# Designing a minibinder against an OmpR/PhoB-type domain

The target is an OmpR/PhoB-type domain-containing protein from Actinomycetes.

Target sequence: MRVRLLGALEVLDDDGAPVAVAGARVRALLAVLALQPGRLVPADRLVDALWEDGPPANAANALQTLVKRLRAALGRSGAVLWRDGGYVLGVERRRSTPTCSPH

Starting design, a 79-residue minibinder: SPEAILRVIRGLIEEYESGRDEGELTVFVSREDALTVRALFKYAKYLHEDRGYSAEIEEVKISENRVRFTIRIRRRPNQ

The two are predicted to dock like this:
Amino acid sequence: MRVRLLGALEVLDDDGAPVAVAGARVRALLAVLALQPGRLVPADRLVDALWEDGPPANAANALQTLVKRLRAALGRSGAVLWRDGGYVLGVERRRSTPTCSPH
Amino acid sequence: SPEAILRVIRGLIEEYESGRDEGELTVFVSREDALTVRALFKYAKYLHEDRGYSAEIEEVKISENRVRFTIRIRRRPNQ
Repeated sequence: MRVRLLGALEVLDDDGAPVAVAGARVRALLAVLALQPGRLVPADRLVDALWEDGPPANAANALQTLVKRLRAALGRSGAVLWRDGGYVLGVERRRSTPTCSPH
Repeated sequence: SPEAILRVIRGLIEEYESGRDEGELTVFVSREDALTVRALFKYAKYLHEDRGYSAEIEEVKISENRVRFTIRIRRRPNQ
């Protein structure tokens, strides 16, 4: 499952076909994380960005629920990592050839 | 699209760093993308809040499925 941020926010399956990400706030979460792929976005900044009228009563739980939904939509829990008080959209380690090495 | 909107916002900020005092851009998005635009703007504003600029966003529903955003960026007055 690949994530592409092109003309529209898109998630693609392995055949290159679009997969819809349900929920406007889940899509907004993905977009904010994809703004700087591989860079941490602090949880308080995500809450501030996603709830414009102020945080919900249990903001941390609400954010965790959105992240759970995003992970499910991306098909892997490792696509969104918790680190140091925030989340990062994971850049998969892709080895095109593990040991094509040298000689 | 959210990526295109971000590129335009970054481009506008860079244009102001080259000497303009203010600027304005307008984007049209579907209603389902409106929350995404607001979230991206708010986070991008946070990322750049100490660069000597202020930014504002205005949202107007133009039809049942279309929203217009106007983003204004200006250099803070030299005090």

Every structure and every binding outcome described here is a computational prediction; no experimental measurement was used.

## Trial 1: isoleucine in place of Leu6, tyrosine in place of Glu32

Swapped into the incumbent, here the starting design, these two changes are predicted to leave binding about where it was. Leu6, on the binder's first helix, only grazes the target's Leu35, and Ile6 holds no steady contact. Glu32, at the start of the second helix, forms a salt bridge with the target's Arg27, which uncharged Tyr32 cannot do. The binder also shifts in its pose, and the contacts do not show what offsets the lost charge pair. The incumbent stays.

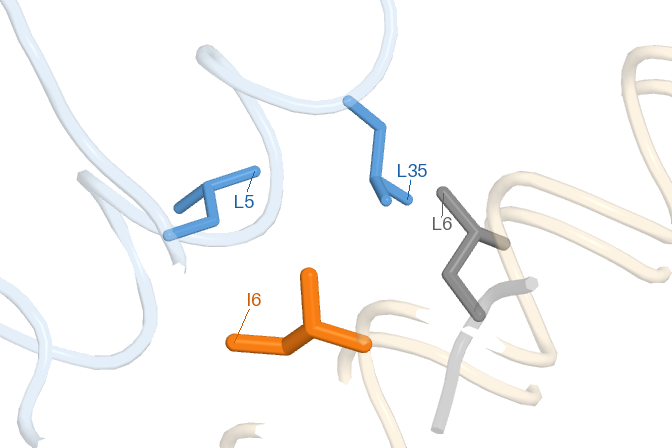
Isoleucine in place of Leu6, with the old side chain gray, the new one orange and the target's Leu5 and Leu35 blue. Throughout, dashed lines are the polar contacts of just the one model drawn; the discussion ignores those that don't recur across predictions.

## Trial 2: tyrosine in place of Lys42, phenylalanine in place of Tyr43

Scoring of this pair places it far below the incumbent in predicted binding. Both residues sit on the second helix. Lys42 lies against the target's Asp48 and Ala49 and forms a salt bridge with Asp48; Tyr42 leaves both and rests on Glu52. Phe43 keeps Val32 and Val41 of the target, gains Leu35 and Gln36, and loses Arg45. A likely contributor is the loss of lysine's positive charge beside an acidic residue, though the two changes cannot be separated. The incumbent stays.

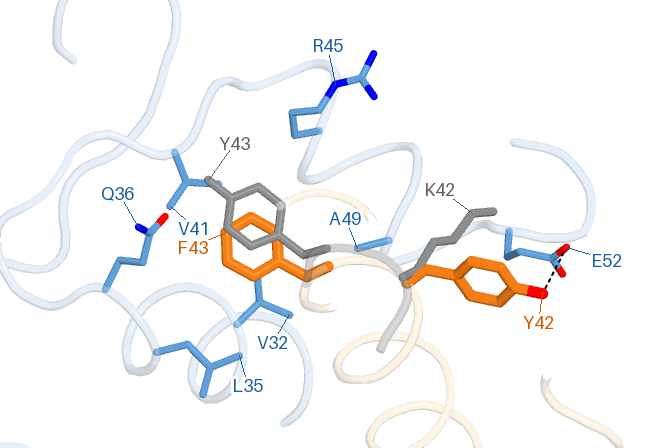
Phenylalanine in place of Tyr43 and tyrosine in place of Lys42, near the target's Val32, Leu35, Gln36, Val41, Arg45, Ala49 and Glu52.

## Trial 3: leucine in place of Glu3, tyrosine in place of Ala39

For this double variant, predicted binding probably deteriorates sharply. In the incumbent, Glu3 on the first helix touches the target's Leu5, and Ala39 on the second helix sits against the target's Ala49. The model does not place the variant reliably, so its new contacts cannot be read. One inference is that bulky tyrosine is too large for the space alanine fills, but the change at Glu3 may share the blame. The incumbent stays.

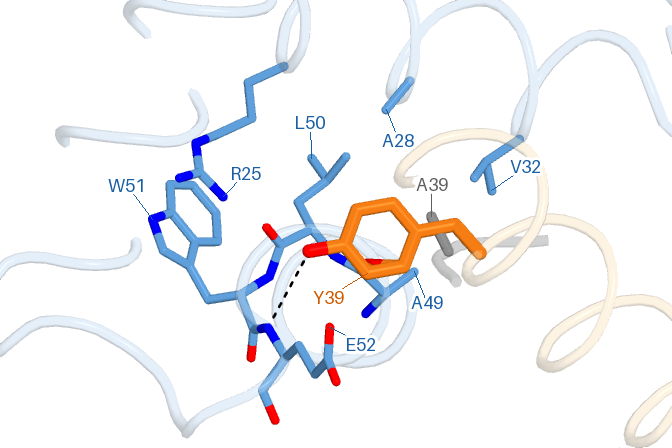
Tyrosine in place of Ala39, near the target's Arg25, Ala28, Val32, Ala49, Leu50, Trp51 and Glu52.

## Trial 4: phenylalanine in place of Glu3, leucine in place of Ala39

This variant shows much poorer predicted binding. Phe3 has no steady contact with the target, whereas Glu3 touched Leu5. Leu39 trades the target's Ala49 for Ala28, Leu50 and Glu52, and the pose shifts around it. Asp33 gains a salt bridge with the target's Arg27, but Arg38 no longer lies against Glu52, nor Lys42 against Asp48. The larger side chain at 39 may be displacing its neighbors. The incumbent stays.

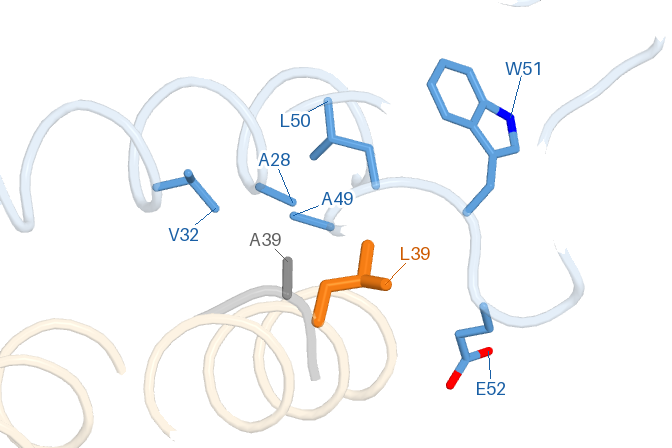
Leucine in place of Ala39, near the target's Ala28, Val32, Ala49, Leu50, Trp51 and Glu52.

## Trial 5: methionine in place of Leu40, histidine in place of Leu47

The short version for this pair: likely worse binding, by prediction. Leu40, on the second helix, nestles among the target's Ala31, Val32 and Leu35; Met40 keeps the first and last but loses Val32. Further along the helix, Leu47 brushes Leu35 and Gln36, and His47 brushes only Gln36. Tyr43 gains a hydrogen bond to Gln36, which evidently does not compensate. Less nonpolar contact is a plausible reason. The incumbent stays.

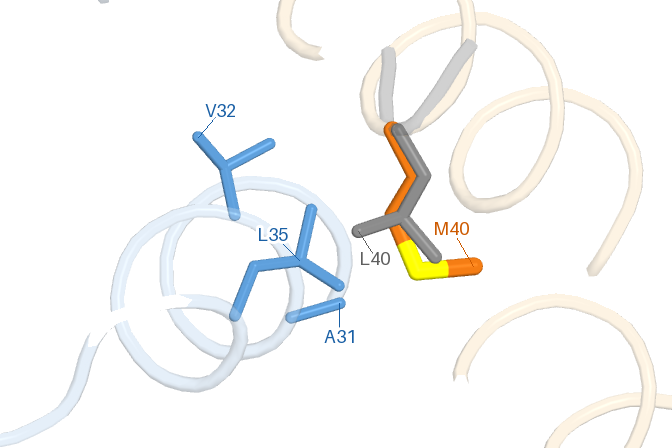
Methionine in place of Leu40, near the target's Ala31, Val32 and Leu35.

## Trial 6: tryptophan in place of Thr36, leucine in place of Ile71

Swapped into the incumbent, these changes are predicted to improve binding. Thr36, on the second helix, rests on the target's Ala28; Trp36 covers Ala28 and Ala31. Residue 71, on the third strand, has no steady target contact before or after. The pose shifts, bringing Leu12 against the target's Leu35, while Leu40 leaves Val32 and Lys42 loses its salt bridge with Asp48. The wider nonpolar surface of tryptophan may help, but the pair was tested together. Both changes are carried forward in a new incumbent.

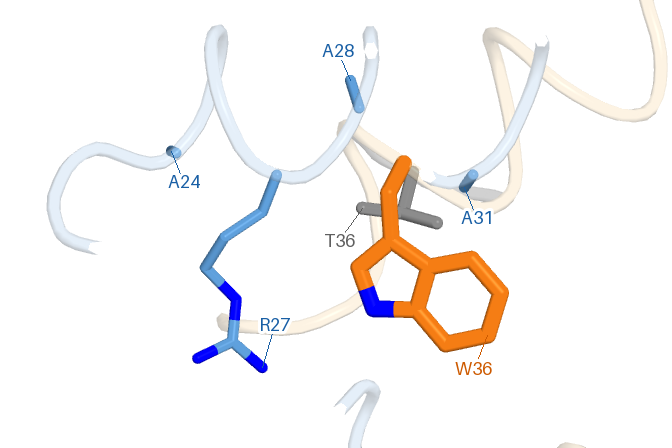
Tryptophan in place of Thr36, near the target's Ala24, Arg27, Ala28 and Ala31.

## Trial 7: aspartate in place of Pro2, valine in place of Ile13

Scoring of this pair places it above the incumbent in predicted binding. Pro2, at the start of the first helix, has no steady target contact, while Asp2 forms a salt bridge with the target's Arg27. Residue 13, on the same helix, grazes Leu35 as either isoleucine or valine. The new pairing of opposite charges is the likeliest visible reason, though the pose also shifts. Both changes are carried forward, and this becomes the incumbent.

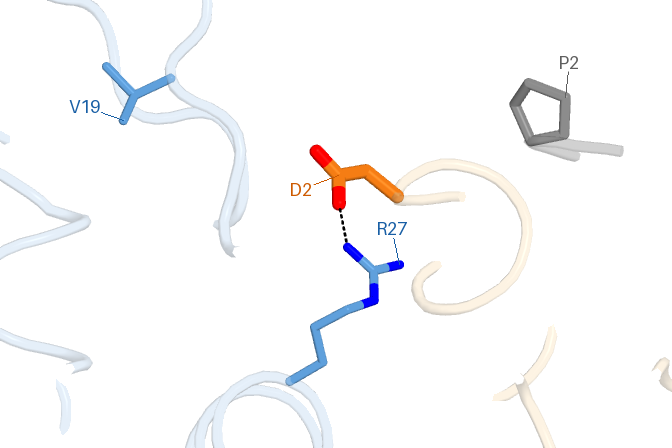
Aspartate in place of Pro2, with the old binder laid onto the new pose, near the target's Val19 and Arg27.

## Trial 8: glutamate in place of Arg10, leucine in place of Tyr46

For this variant, predicted binding probably deteriorates badly. Residue 10, on the first helix, has no steady target contact in either form. On the second helix, Tyr46 and its replacement Leu46 both lie against the target's Arg45, and Asp50 even gains a salt bridge with that arginine. Leucine lacks tyrosine's aromatic ring, which may suit the arginine better, but the listed contacts do not account for so large a drop. The incumbent stays.

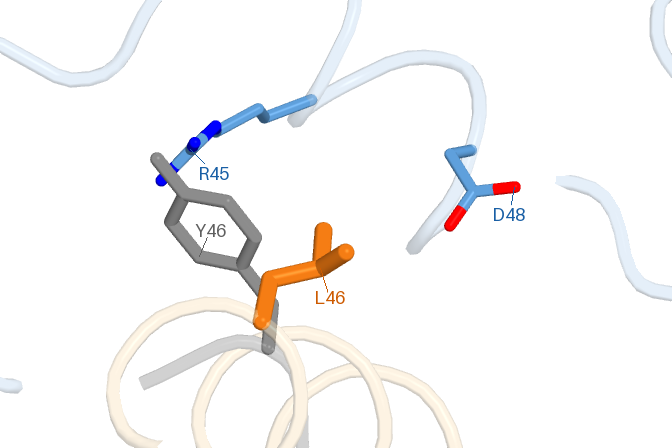
Leucine in place of Tyr46, near the target's Arg45 and Asp48.

## Trial 9: methionine in place of Leu6, valine in place of Leu47

This variant shows far poorer predicted binding. In the current incumbent, the binder's Leu6 sits against the target's Leu6 and Leu9; Met6 moves to Ala34. Leu47 rests on Gln36, which the shorter Val47 only grazes. The pose shifts, Leu12 loses the target's Leu35, and the binder's Arg51 comes near the target's Arg39, a pairing of like charges. Lost nonpolar contact is a reasonable inference, shared between the two changes. The incumbent stays.

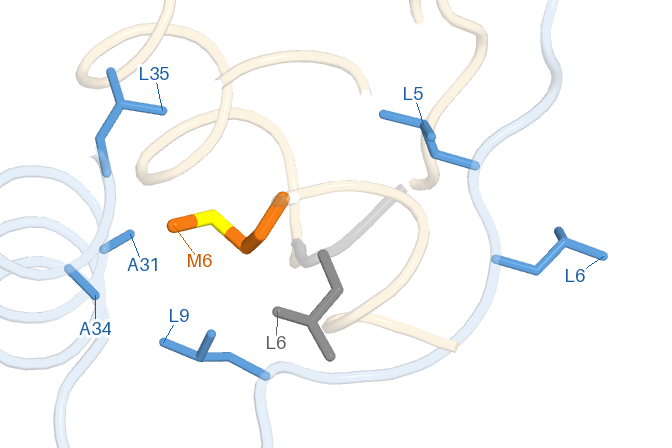
Methionine in place of Leu6, near the target's Leu5, Leu6, Leu9, Ala31, Ala34 and Leu35.

## Trial 10: threonine in place of Ala39, phenylalanine in place of Tyr43

The short version for this pair: likely much worse binding, by prediction. Before the changes, Ala39 sits against the target's Ala49, and Tyr43 lies among Val32, Leu35, Val41 and Arg45. The variant's placement is too uncertain to say what replaces those contacts. Threonine is only modestly larger than alanine, but it is also more polar, and either property could be unwelcome beside Ala49. The incumbent stays.

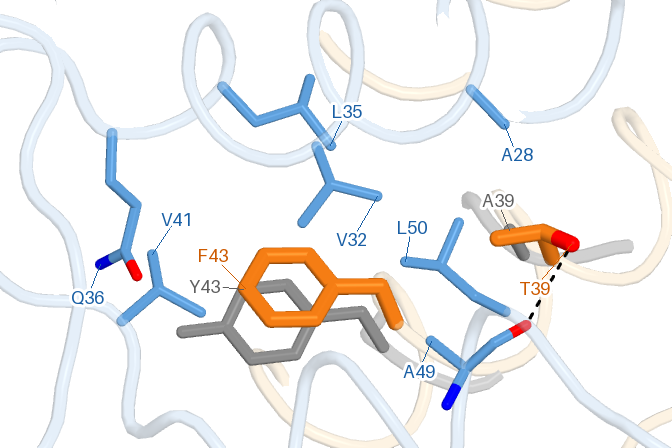
Phenylalanine in place of Tyr43 and threonine in place of Ala39, near the target's Ala28, Val32, Leu35, Gln36, Val41, Ala49 and Leu50.

## Trial 11: phenylalanine in place of Ile9, alanine in place of Arg38

Swapped into the incumbent, these changes are predicted to impair binding. Ile9, on the first helix, contacts the target's Ala34 and Leu35; Phe9 contacts Ala31 and Leu35 instead. Arg38, on the second helix, has a salt bridge with Glu52 that uncharged Ala38 cannot form, and this is a likely part of the cost. Lys42 regains its salt bridge with Asp48, without rescuing the variant. The incumbent stays.

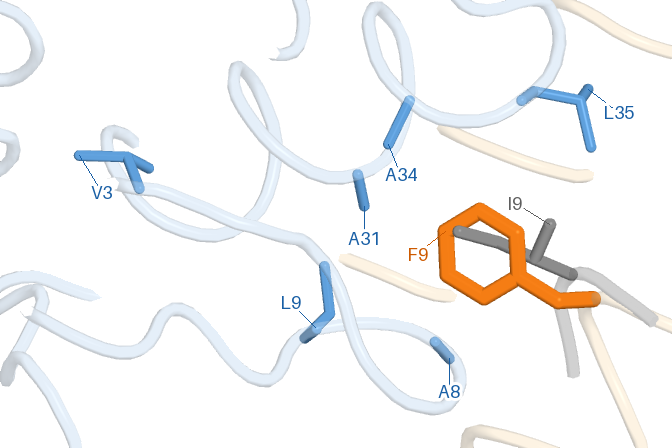
Phenylalanine in place of Ile9, near the target's Val3, Ala8, Leu9, Ala31, Ala34 and Leu35.

## Trial 12: isoleucine in place of Leu6, phenylalanine in place of Tyr43

Scoring of this pair places it below the incumbent in predicted binding. The binder's Leu6 rests firmly on the target's Leu6 and Leu9, while Ile6 merely skims them and Glu10. Phe43 keeps all of Tyr43's contacts and adds Gln36. What it lacks is the polar hydroxyl, which may matter, but the weakened contact at residue 6 could equally explain the result. The incumbent stays.

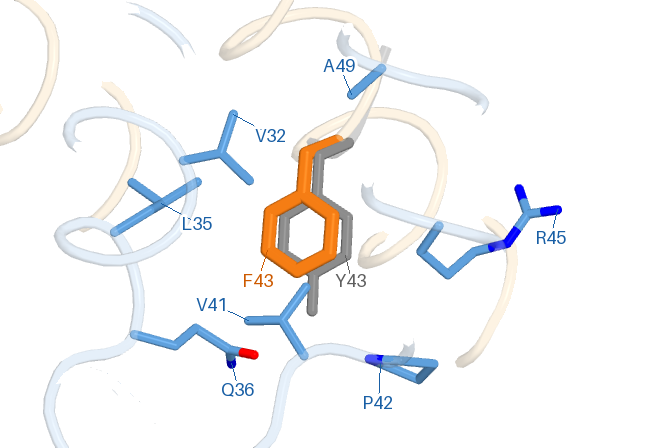
Phenylalanine in place of Tyr43, near the target's Val32, Leu35, Gln36, Val41, Pro42, Arg45 and Ala49.

## Trial 13: leucine in place of Glu15, threonine in place of Trp36

For this variant, predicted binding probably improves. Residue 15, on the first helix, has no steady target contact in either form. Thr36, a return to the starting residue, still touches the target's Ala28. Leu40 regains Val32, and the binder's Glu59 no longer sits close to the target's Glu52. Relief of that like-charge repulsion may contribute, but neither change can be credited alone. Both are carried forward in a new incumbent.

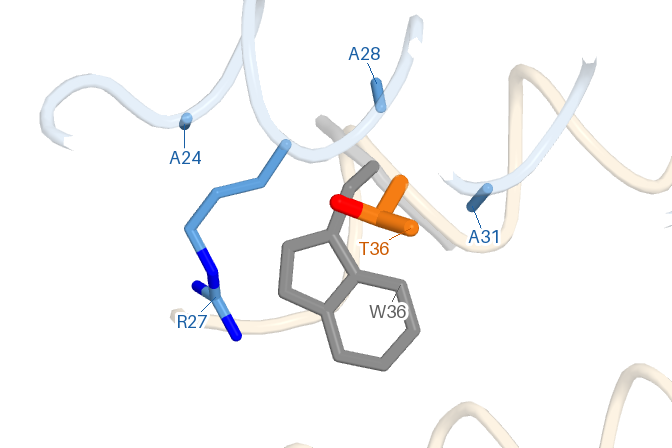
Threonine in place of Trp36, near the target's Ala24, Arg27, Ala28 and Ala31.

## Trial 14: valine in place of Ala39, tryptophan in place of Leu40

This variant shows much poorer predicted binding. The incumbent has Ala39 against the target's Ala49 and Leu40 among Ala31, Val32 and Leu35. No dependable arrangement emerges for the variant, so its contacts remain unknown. Both replacements are larger than the originals, and crowding is a fair inference, without saying which matters more. The incumbent stays.

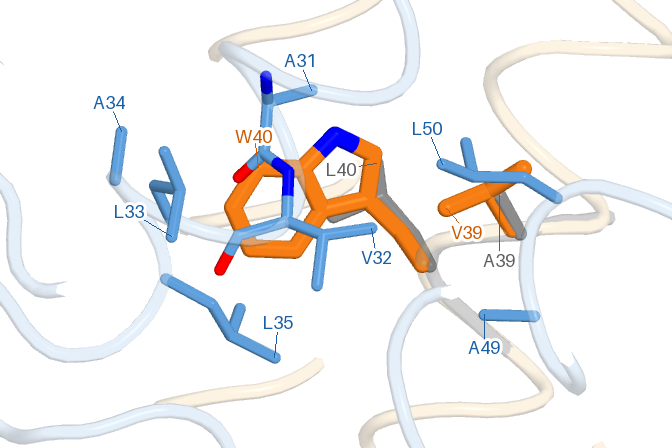
Tryptophan in place of Leu40 and valine in place of Ala39, laid onto the earlier design's pose, near the target's Ala31, Val32, Leu33, Ala34, Leu35, Ala49 and Leu50.

## Trial 15: phenylalanine in place of Asp2, tyrosine in place of Arg38

The short version for this pair: likely no real change in binding, by prediction. Phe2 gives up the salt bridge with the target's Arg27, as an uncharged residue must. Tyr38 settles against Glu52, which Arg38 now barely reaches. Elsewhere, Lys42 loses its hydrogen bond to the backbone of Asp48, Tyr43 leaves Leu35, and the binder's Glu59 again nears Glu52. The contact at Tyr38 may offset these losses. The incumbent stays.

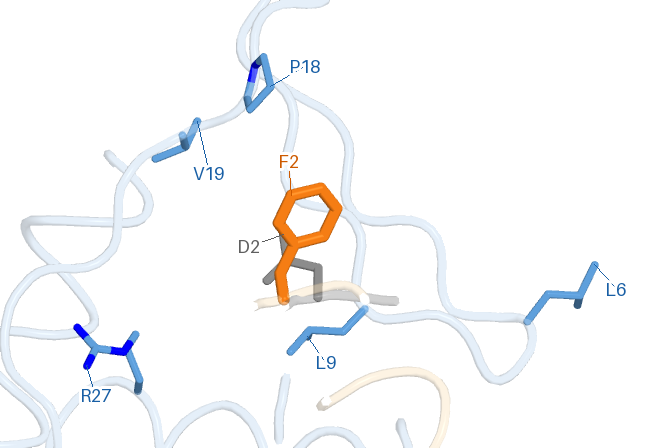
Phenylalanine in place of Asp2, near the target's Leu6, Leu9, Pro18, Val19 and Arg27.

## Trial 16: valine in place of Leu35, aspartate in place of Thr36

Swapped into the incumbent, these changes are predicted to impair binding severely. Leu35, on the second helix, covers the target's Ala24 and Arg25, but the shorter Val35 covers only Ala24. Asp36 gains a salt bridge with Arg27 and a hydrogen bond to the backbone of Ala28. Those gains do not prevent the drop; placing a charge where threonine met Ala28 may carry its own cost. The incumbent stays.

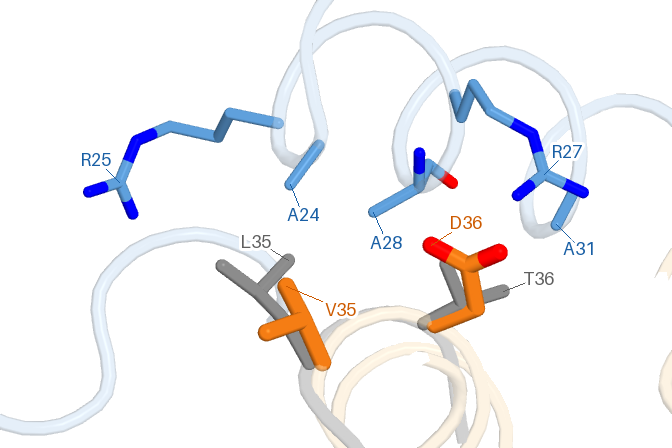
Aspartate in place of Thr36 and valine in place of Leu35, near the target's Ala24, Arg25, Arg27, Ala28 and Ala31.

## Trial 17: arginine in place of Glu3, arginine in place of Leu12

Scoring of this pair places it below the incumbent in predicted binding. Residue 3 has no steady target contact in either form. Leu12, on the first helix, rests on the target's Leu35; Arg12 finds no steady contact. The pose shifts, and Asp2 loses its salt bridge with Arg27. Putting a charged side chain in place of a nonpolar one is the likeliest reason. The incumbent stays.

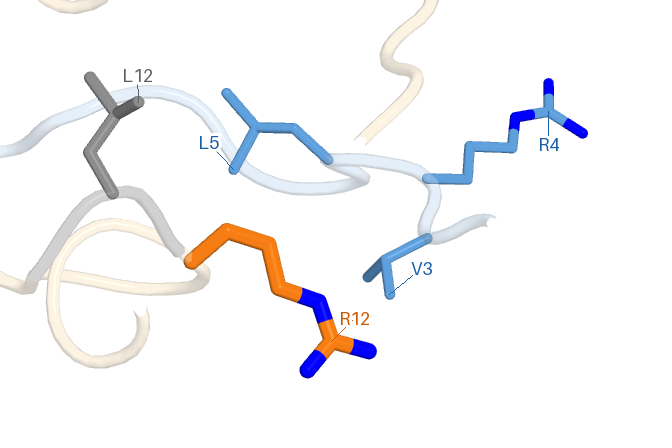
Arginine in place of Leu12, with the old binder laid onto the new pose, near the target's Val3, Arg4 and Leu5.

## The final design

The incumbent from trial 13 is the overall best, with predicted binding far better than the start. It carries Asp2, Val13, Leu15 and Leu71, and Thr36 is back to its original identity.

Final design: SDEAILRVIRGLVELYESGRDEGELTVFVSREDALTVRALFKYAKYLHEDRGYSAEIEEVKISENRVRFTLRIRRRPNQ

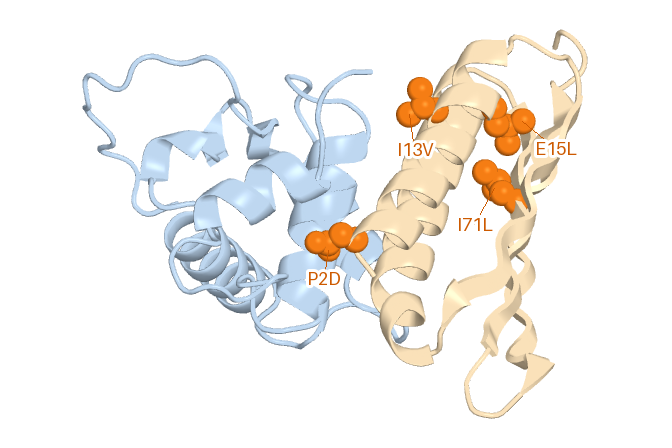
The whole final complex, target pale blue and binder pale orange, with the side chains that differ from the start as orange spheres.

## What this target wants from a binder

The predictions favor a nonpolar core along the binder's second helix. Leucine at 40 suits the target's Ala31, Val32 and Leu35 better than methionine or tryptophan did in their pairs. Leucine at 35 covers Ala24 and Arg25, and leucine at 47 meets Gln36. From the first helix, Ile9 and Leu12 add contact with Leu35; avoid a charge at 12.

Keep position 39 small. Tyrosine, leucine, threonine and valine all came with large predicted losses, though always alongside another change. Keep tyrosine at 43 and 46: phenylalanine at 43 lost ground in every pairing, and leucine at 46 did so in its only one.

Charge helps where it has a partner. Lysine at 42 suits Asp48, and aspartate at 2 can reach Arg27, although phenylalanine there, paired with Tyr38, scored about level. Extra salt bridges do not guarantee a gain, as Asp36 shows. Position 36 accepts threonine or tryptophan, while aspartate looks risky. Avoid bringing acidic residues near Glu52. The gains came from paired changes, so testing Asp2, Val13, Leu15 and Leu71 singly would show which ones matter.